Q: The target is an alcohol dehydrogenase-like N-terminal domain-containing protein from Rotaria, possibly just one domain of it: MASSEANERPRLISAMELVGAGGYDKLQIKKIPYREPNSDEVVIRVKFAGLNFADLMRRQGLYSPAPKFPYVPGFEASGVVEAIGSNVSQLAVGDRVIAFAGDGMWADLVTLSNDRCVKMPDNMSFEDGAALLVN

The starting design is a 79-residue minibinder: HKKTLSERLADFLGDVRERVARRLAERAERGEAGTEATEDHEFRDEDGNVLLRVRVVTTIDDDGNITPRFFLSFPPSSN

Computed backbone of the complex, before any changes:
Amino acid sequence: MASSEANERPRLISAMELVGAGGYDKLQIKKIPYREPNSDEVVIRVKFAGLNFADLMRRQGLYSPAPKFPYVPGFEASGVVEAIGSNVSQLAVGDRVIAFAGDGMWADLVTLSNDRCVKMPDNMSFEDGAALLVN
Amino acid sequence: HKKTLSERLADFLGDVRERVARRLAERAERGEAGTEATEDHEFRDEDGNVLLRVRVVTTIDDDGNITPRFFLSFPPSSN
């Protein structure tokens, strides 16, 4: 039960949604609810997310069942850890990381399991970190 | 007029592909070795707020292949 009704409003994030089957013509920028991390999750402030048209088309044809629209695409991103859940011990706020998942990376913040994040080498750029898994 | 973000993004990506094709043709005429180029573009709403940034990094390998890579970034939501 919320303790303060006047101060409660949803935190929003910016994300790109694919709203139907198709290419770039089905993309829309939306504000969607921020999701708090559970105990084994982290929140990544995305610096760069990779855009790959072939991945977008592959997702629409490779999944069974077909993707449920709308959803946020994106397989990989690089960024900085902004928050960690209570069970997360191998990552810390401020760490530069590569994040990867089946979707969700085309957003300013991403909440995901800590085991889908890898700490970046100090000499790796955010651009290179956002393109490692697709090459 | 009143292009959507999707239409503007598609136009931008098409413009990049045209520039890459032209650079391939120019390299073939001159025999030049690989280079790398970076360009940035912003997409804004009617109020001027940035909705999306796209960075394009174009590389040319030793075999003459030109590869654009596209990187998205989203400005933080502020309420």

How does it sit on the target?

A: The binder's third strand pairs with the target, Phe70 and Leu72 making backbone hydrogen bonds to target Leu51 and Ala49. Between them, binder Phe71 rests against target Phe48, Glu127, Ala130 and Ala131. Binder Phe74, in the following loop, lies against target Ala15, Met16 and Trp106 through Asp108. Binder Leu52 covers target Met16 and Ile29, while binder Arg55 and Arg69 form salt bridges with target Glu127 and Asp128. The first helix runs along the target from Tyr24 to Ile29. All structures and binding changes here are computed, not measured.

Q: How should the R17L, L52W variant rank against the starting design?

A: Far below it in predicted binding. Binder Arg17 has no stable contact, whereas Leu52 sits on target Met16 and Ile29. The variant cannot be placed reliably. Tryptophan may be too bulky for that patch, but the edits are not separated.

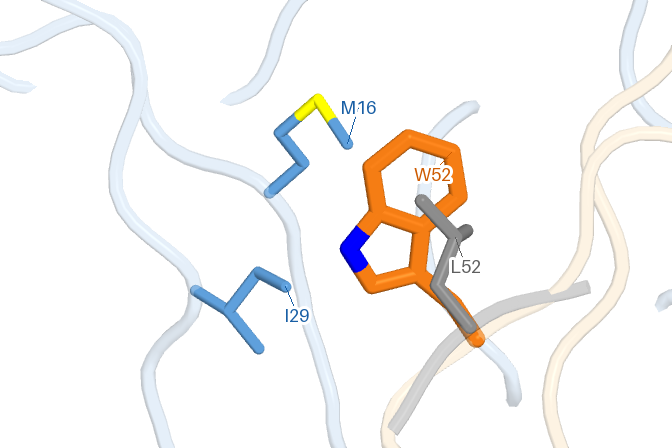
L52W is shown beside target Met16 and Ile29, with the old side chain gray, the new one orange and target residues blue. Throughout, dashed lines are the polar contacts of just the one model drawn; the text goes by what most predictions agree on, which may be fewer bonds.

Q: Does F71V with L72V favor or disfavor binding?

A: It is predicted to disfavor binding. No dependable pose emerges. Valine is smaller than either original residue, so it plausibly reaches less well from position 71 to target Phe48, or from position 72 to target Leu51 and Trp106.

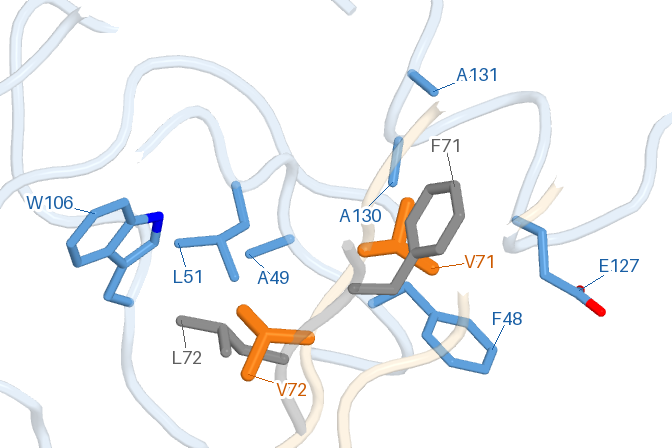
F71V and L72V are shown with target Phe48, Leu51, Trp106 and Glu127.

Q: How does L52D with R69N stack up?

A: Far behind the start, as modelled. Its placement is uncertain, but aspartate would bring a charge to hydrophobic target Met16 and Ile29, and neutral asparagine cannot keep the salt bridge to target Asp128.

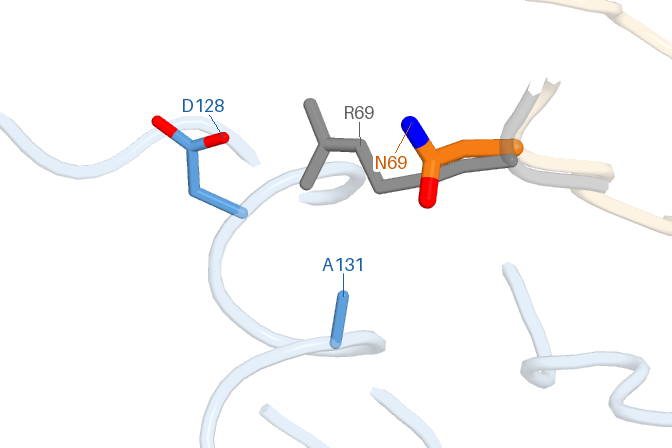
R69N is laid onto the earlier pose, near target Asp128 and Ala131.

Q: What's the binding outcome of L9K with F74R?

A: A large predicted reduction. Binder Leu9 only grazes target Met16, while Phe74 packs broadly around target Ala15 and Trp106. Trading that ring for a charged group seems costly, though no trustworthy structure shows which edit matters.

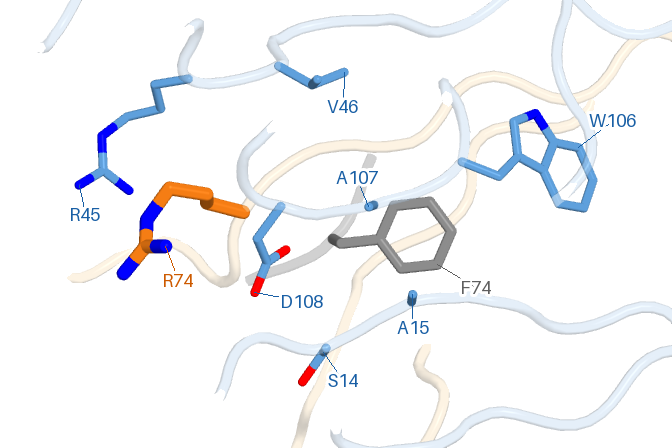
F74R is shown among target Ala15, Arg45, Trp106 and Asp108.

Q: Where should T35N with E42S rank?

A: About level with the start in predicted binding. Neither binder position, one in a loop and one in the first strand, holds a contact with the target before or after. The starting design remains the parent sequence.

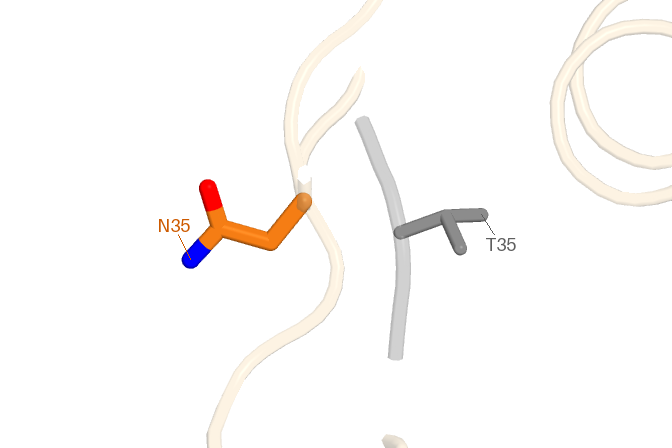
T35N is shown with no target residue close enough to draw.

Q: Does S6I with R69Y favor or disfavor binding?

A: Neither, by prediction, so the parent sequence stays. Binder Ser6 touches target Asp25 and hydrogen-bonds to the Leu27 backbone; isoleucine instead leans on target Tyr24 and Leu27. Binder Tyr69 trades the salt bridge for contact with target Val134 and a hydrogen bond to Asn135, and binder Leu13 reaches target Leu51. Gains and losses may cancel.

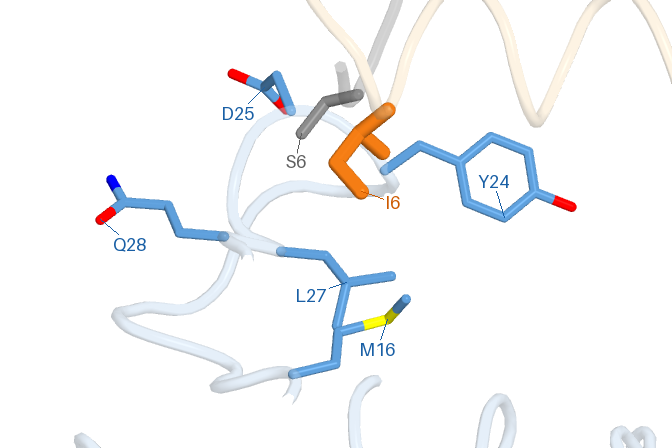
S6I is shown near target Tyr24, Asp25 and Leu27.

Q: How does F70L with F71R stack up against the parent sequence?

A: Far behind in computed binding, with no well-defined pose. Binder Phe70 normally rests on target Leu51. Arginine at 71 could in principle pair with target Glu127, but probably suits the nonpolar Phe48, Ala130 and Ala131 around it poorly.

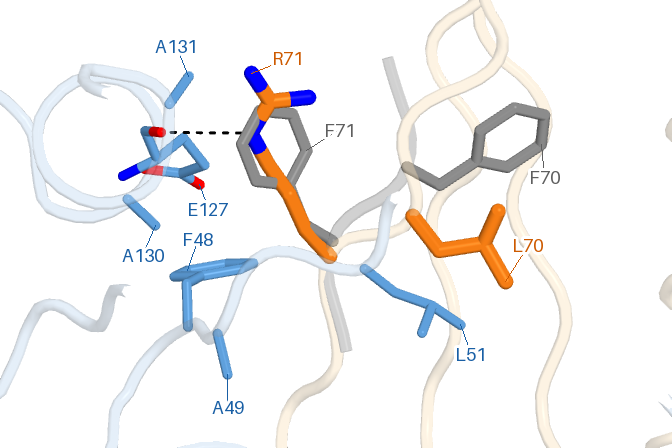
F70L and F71R are shown with target Phe48, Leu51 and Glu127.

Q: What's the outcome of R69H with N79W?

A: No meaningful predicted shift, and neither edit is kept. Binder His69 merely brushes target Val134, Trp79 gives up a faint touch on target Arg9, and binder Ser77 loses its hydrogen bond to target Lys31. The salt bridge to target Asp128 disappears again, suggesting it is dispensable.

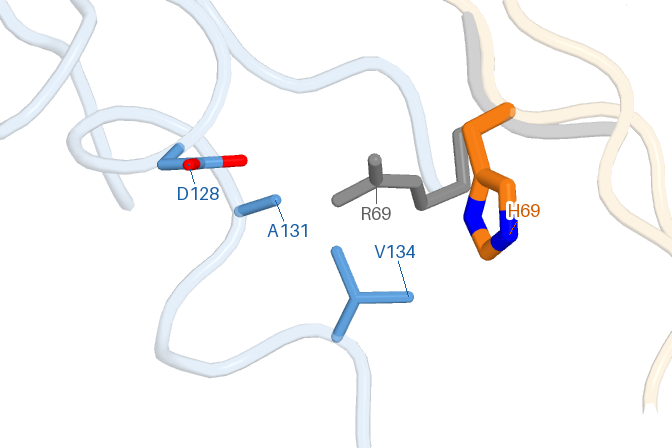
R69H is shown near target Asp128, Ala131 and Val134.

Q: How should E42S with F71L rank?

A: Above the parent sequence in predicted binding, and both edits carry forward. Binder Leu71 keeps target Phe48, Glu127 and Ala130 but lets go of Ala131, and binder Pro76 leaves target Arg45. Binder Ser42 has no stable contact and appears in an earlier neutral variant, so F71L is the likelier cause. Leucine may fit more comfortably, though the contacts don't explain the gain.

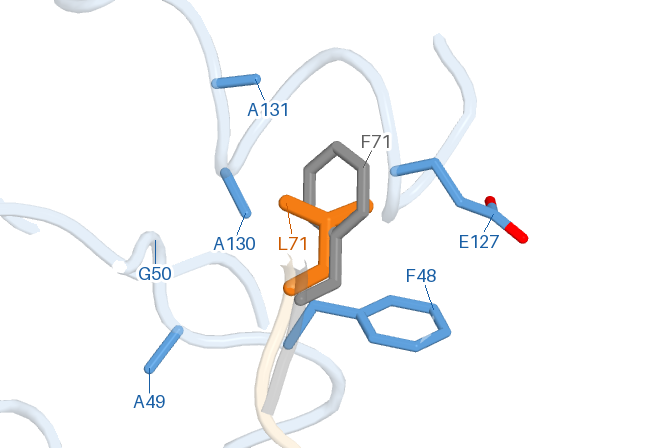
F71L is shown against target Phe48, Glu127, Ala130 and Ala131.

Q: Does L5P with S6D favor or disfavor binding?

A: It strongly favors predicted binding, and this variant becomes the parent sequence. Binder position 5 releases target Ile29, and position 6 switches from target Asp25 and Leu27 to a hydrogen bond with Gln28, whose amide suits a carboxylate. Binder Leu9 now settles onto target Leu27, Gln28 and Ile29, while binder Phe74 loses a contact with Ile29. The pair may reseat the helix to make better use of Leu9.

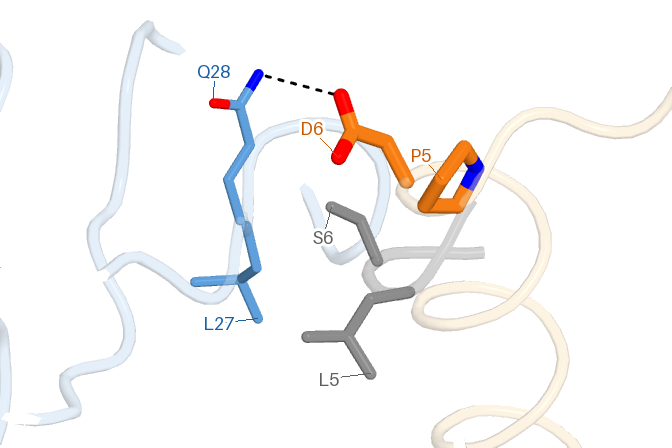
L5P and S6D are shown near target Leu27 and Gln28, with the old binder laid onto the new pose.

Q: How does L13V with L71A stack up?

A: It is predicted to fall far behind, and its position on the target is unresolved. Both edits shorten binder side chains that pack, Leu13 on target Tyr24 and Leu71 on target Phe48, Glu127 and Ala130. Either could leave a gap.

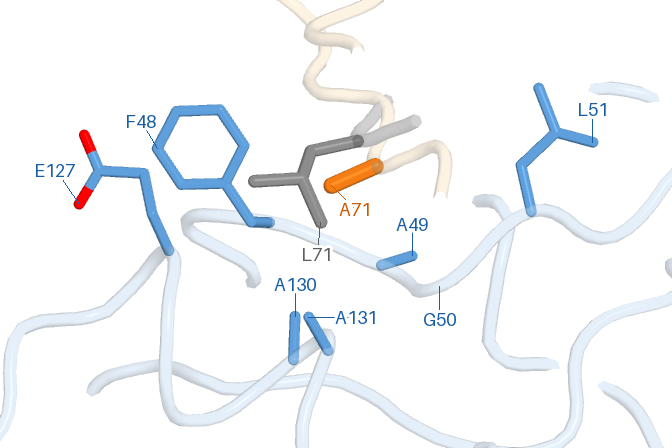
L71A is shown with target Phe48, Glu127 and Ala130.

Q: What's the binding outcome of L52N with N79E?

A: A predicted reduction. Binder Asn52 still meets target Ile29, binder Leu72 picks up target Met16, and the binder's last residue loses a glancing contact with target Arg11. A polar amide is probably a poorer partner for isoleucine than leucine is, although N79E may contribute.

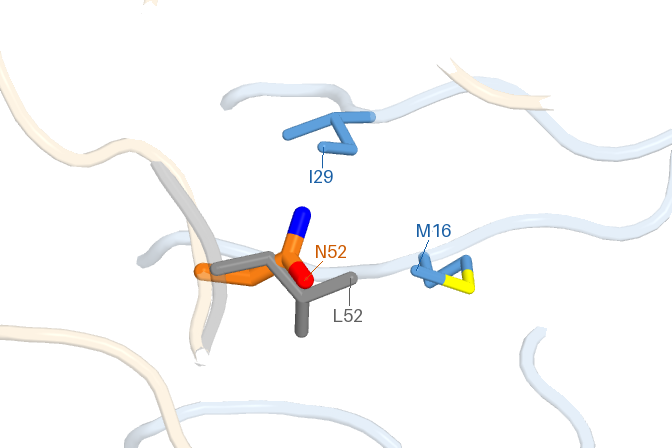
L52N is shown beside target Met16 and Ile29.

Q: Where should R17Q with I60R rank?

A: Above the parent sequence in modelled binding, so it takes over. In the outgoing parent, binder Arg17 hydrogen-bonds to target Tyr24 and lies against Phe53; glutamine keeps only the hydrogen bond. Binder position 60 has no lasting contact either way. Elsewhere, binder Leu51 gains target Ile29 and binder Leu52 regains target Met16, so the benefit may be indirect.

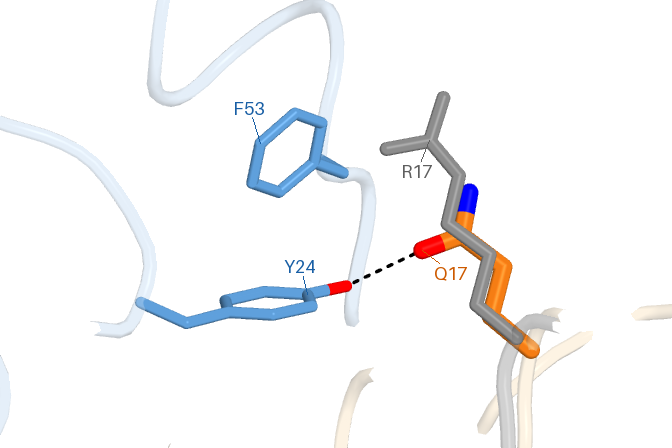
R17Q is shown with target Tyr24 and Phe53.

Q: Does L51Q with F70L favor or disfavor binding?

A: It is expected to disfavor it. Binder Gln51 only skims target Ile29, while binder Leu70 preserves both backbone pairing and packing with target Leu51, which binder Val54 now also touches. Binder Leu52 loses target Met16, and binder Arg55 stops packing against target Glu127. Thinner hydrophobic cover around target Met16 and Ile29 is one plausible cause.

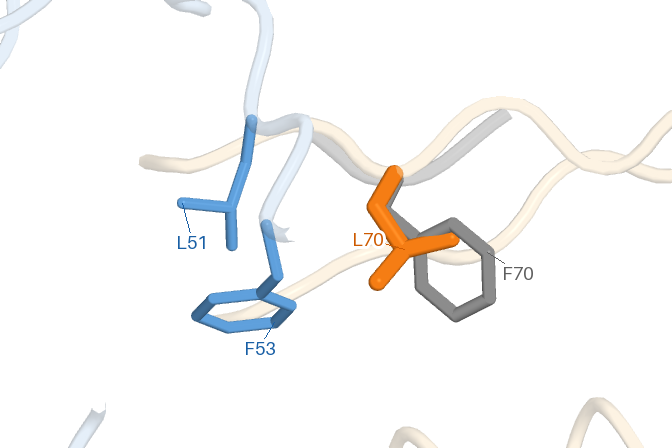
F70L is shown near target Leu51 and Phe53.

Q: How does L52K with S73H stack up?

A: Far behind the parent sequence, by prediction. Binder Lys52 keeps target Ile29 but exchanges Met16 for a hydrogen bond to Ser14, and binder His73 stays on target Phe48. Binder Phe74 moves from target Ala15 and Met16 to Val46 and a backbone bond with Lys47. Binder Leu51 loses target Ile29, while binder Val54 gains target Leu51. The new contacts apparently fail to repay the lost hydrophobic packing.

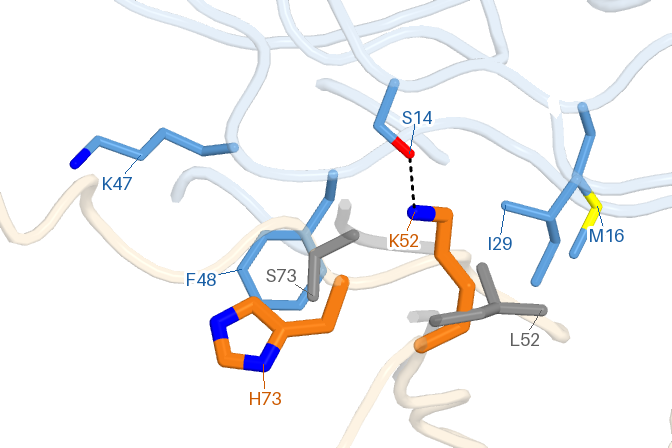
L52K and S73H are shown with target Ser14, Met16, Ile29, Lys47 and Phe48.

Q: What's the outcome of F43K with N79E?

A: A reduction in computed binding. Binder Phe43 rests on target Ile29 in the parent sequence; lysine does not, and binder Leu51 loses that contact too, although binder Ala10 gains target Asp25. Binder position 79 stays unengaged, so uncovering target Ile29 is the likelier explanation.

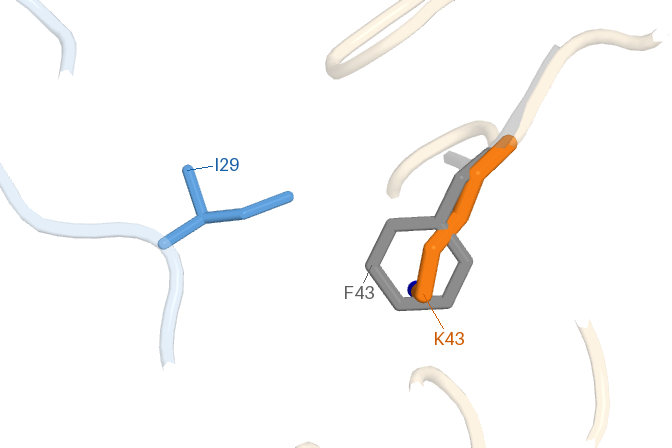
F43K is shown beside target Ile29.

Q: Which design comes out best overall?

A: The one carrying L5P, S6D, R17Q, E42S, I60R and F71L, with a confidently modelled interface and far better predicted binding than the start: HKKTPDERLADFLGDVQERVARRLAERAERGEAGTEATEDHSFRDEDGNVLLRVRVVTTRDDDGNITPRFLLSFPPSSN

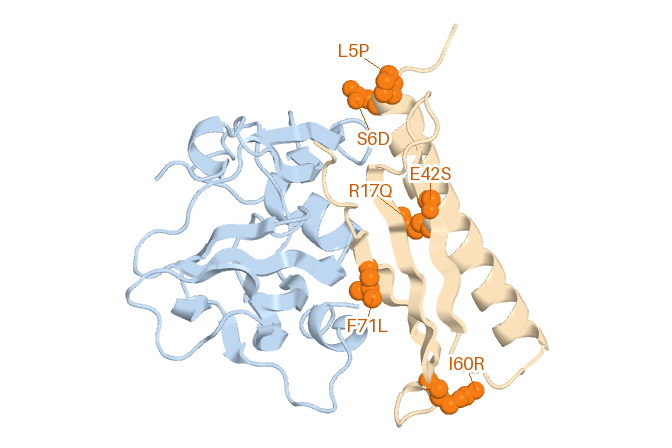
The whole final complex is shown with the target pale blue, the binder pale orange and side chains that differ from the start as orange spheres.

Q: What does this target want from a binder?

A: The predictions favor a strand paired with target Ala49 and Leu51, carrying hydrophobic side chains at binder positions 70 to 72 and followed by Phe74 near target Trp106. At binder position 71, leucine appears best and phenylalanine workable, while variants with valine, alanine or arginine fall behind.

They also favor nonpolar cover over target Met16 and Ile29, supplied by binder Leu9, Phe43, Leu51 and Leu52. Along the helix, the best design hydrogen-bonds Asp6 to target Gln28 and Gln17 to target Tyr24, with binder Leu13 against the same tyrosine. Binder Arg55 keeps its salt bridge to target Glu127, whereas binder position 69 seems tolerant.

Because the edits come in pairs, individual preferences are inferences. Still, the predictions argue against shrinking binder Leu13 or Leu72, adding bulk at 52, or placing charged or polar side chains at 43, 51, 52 or 74.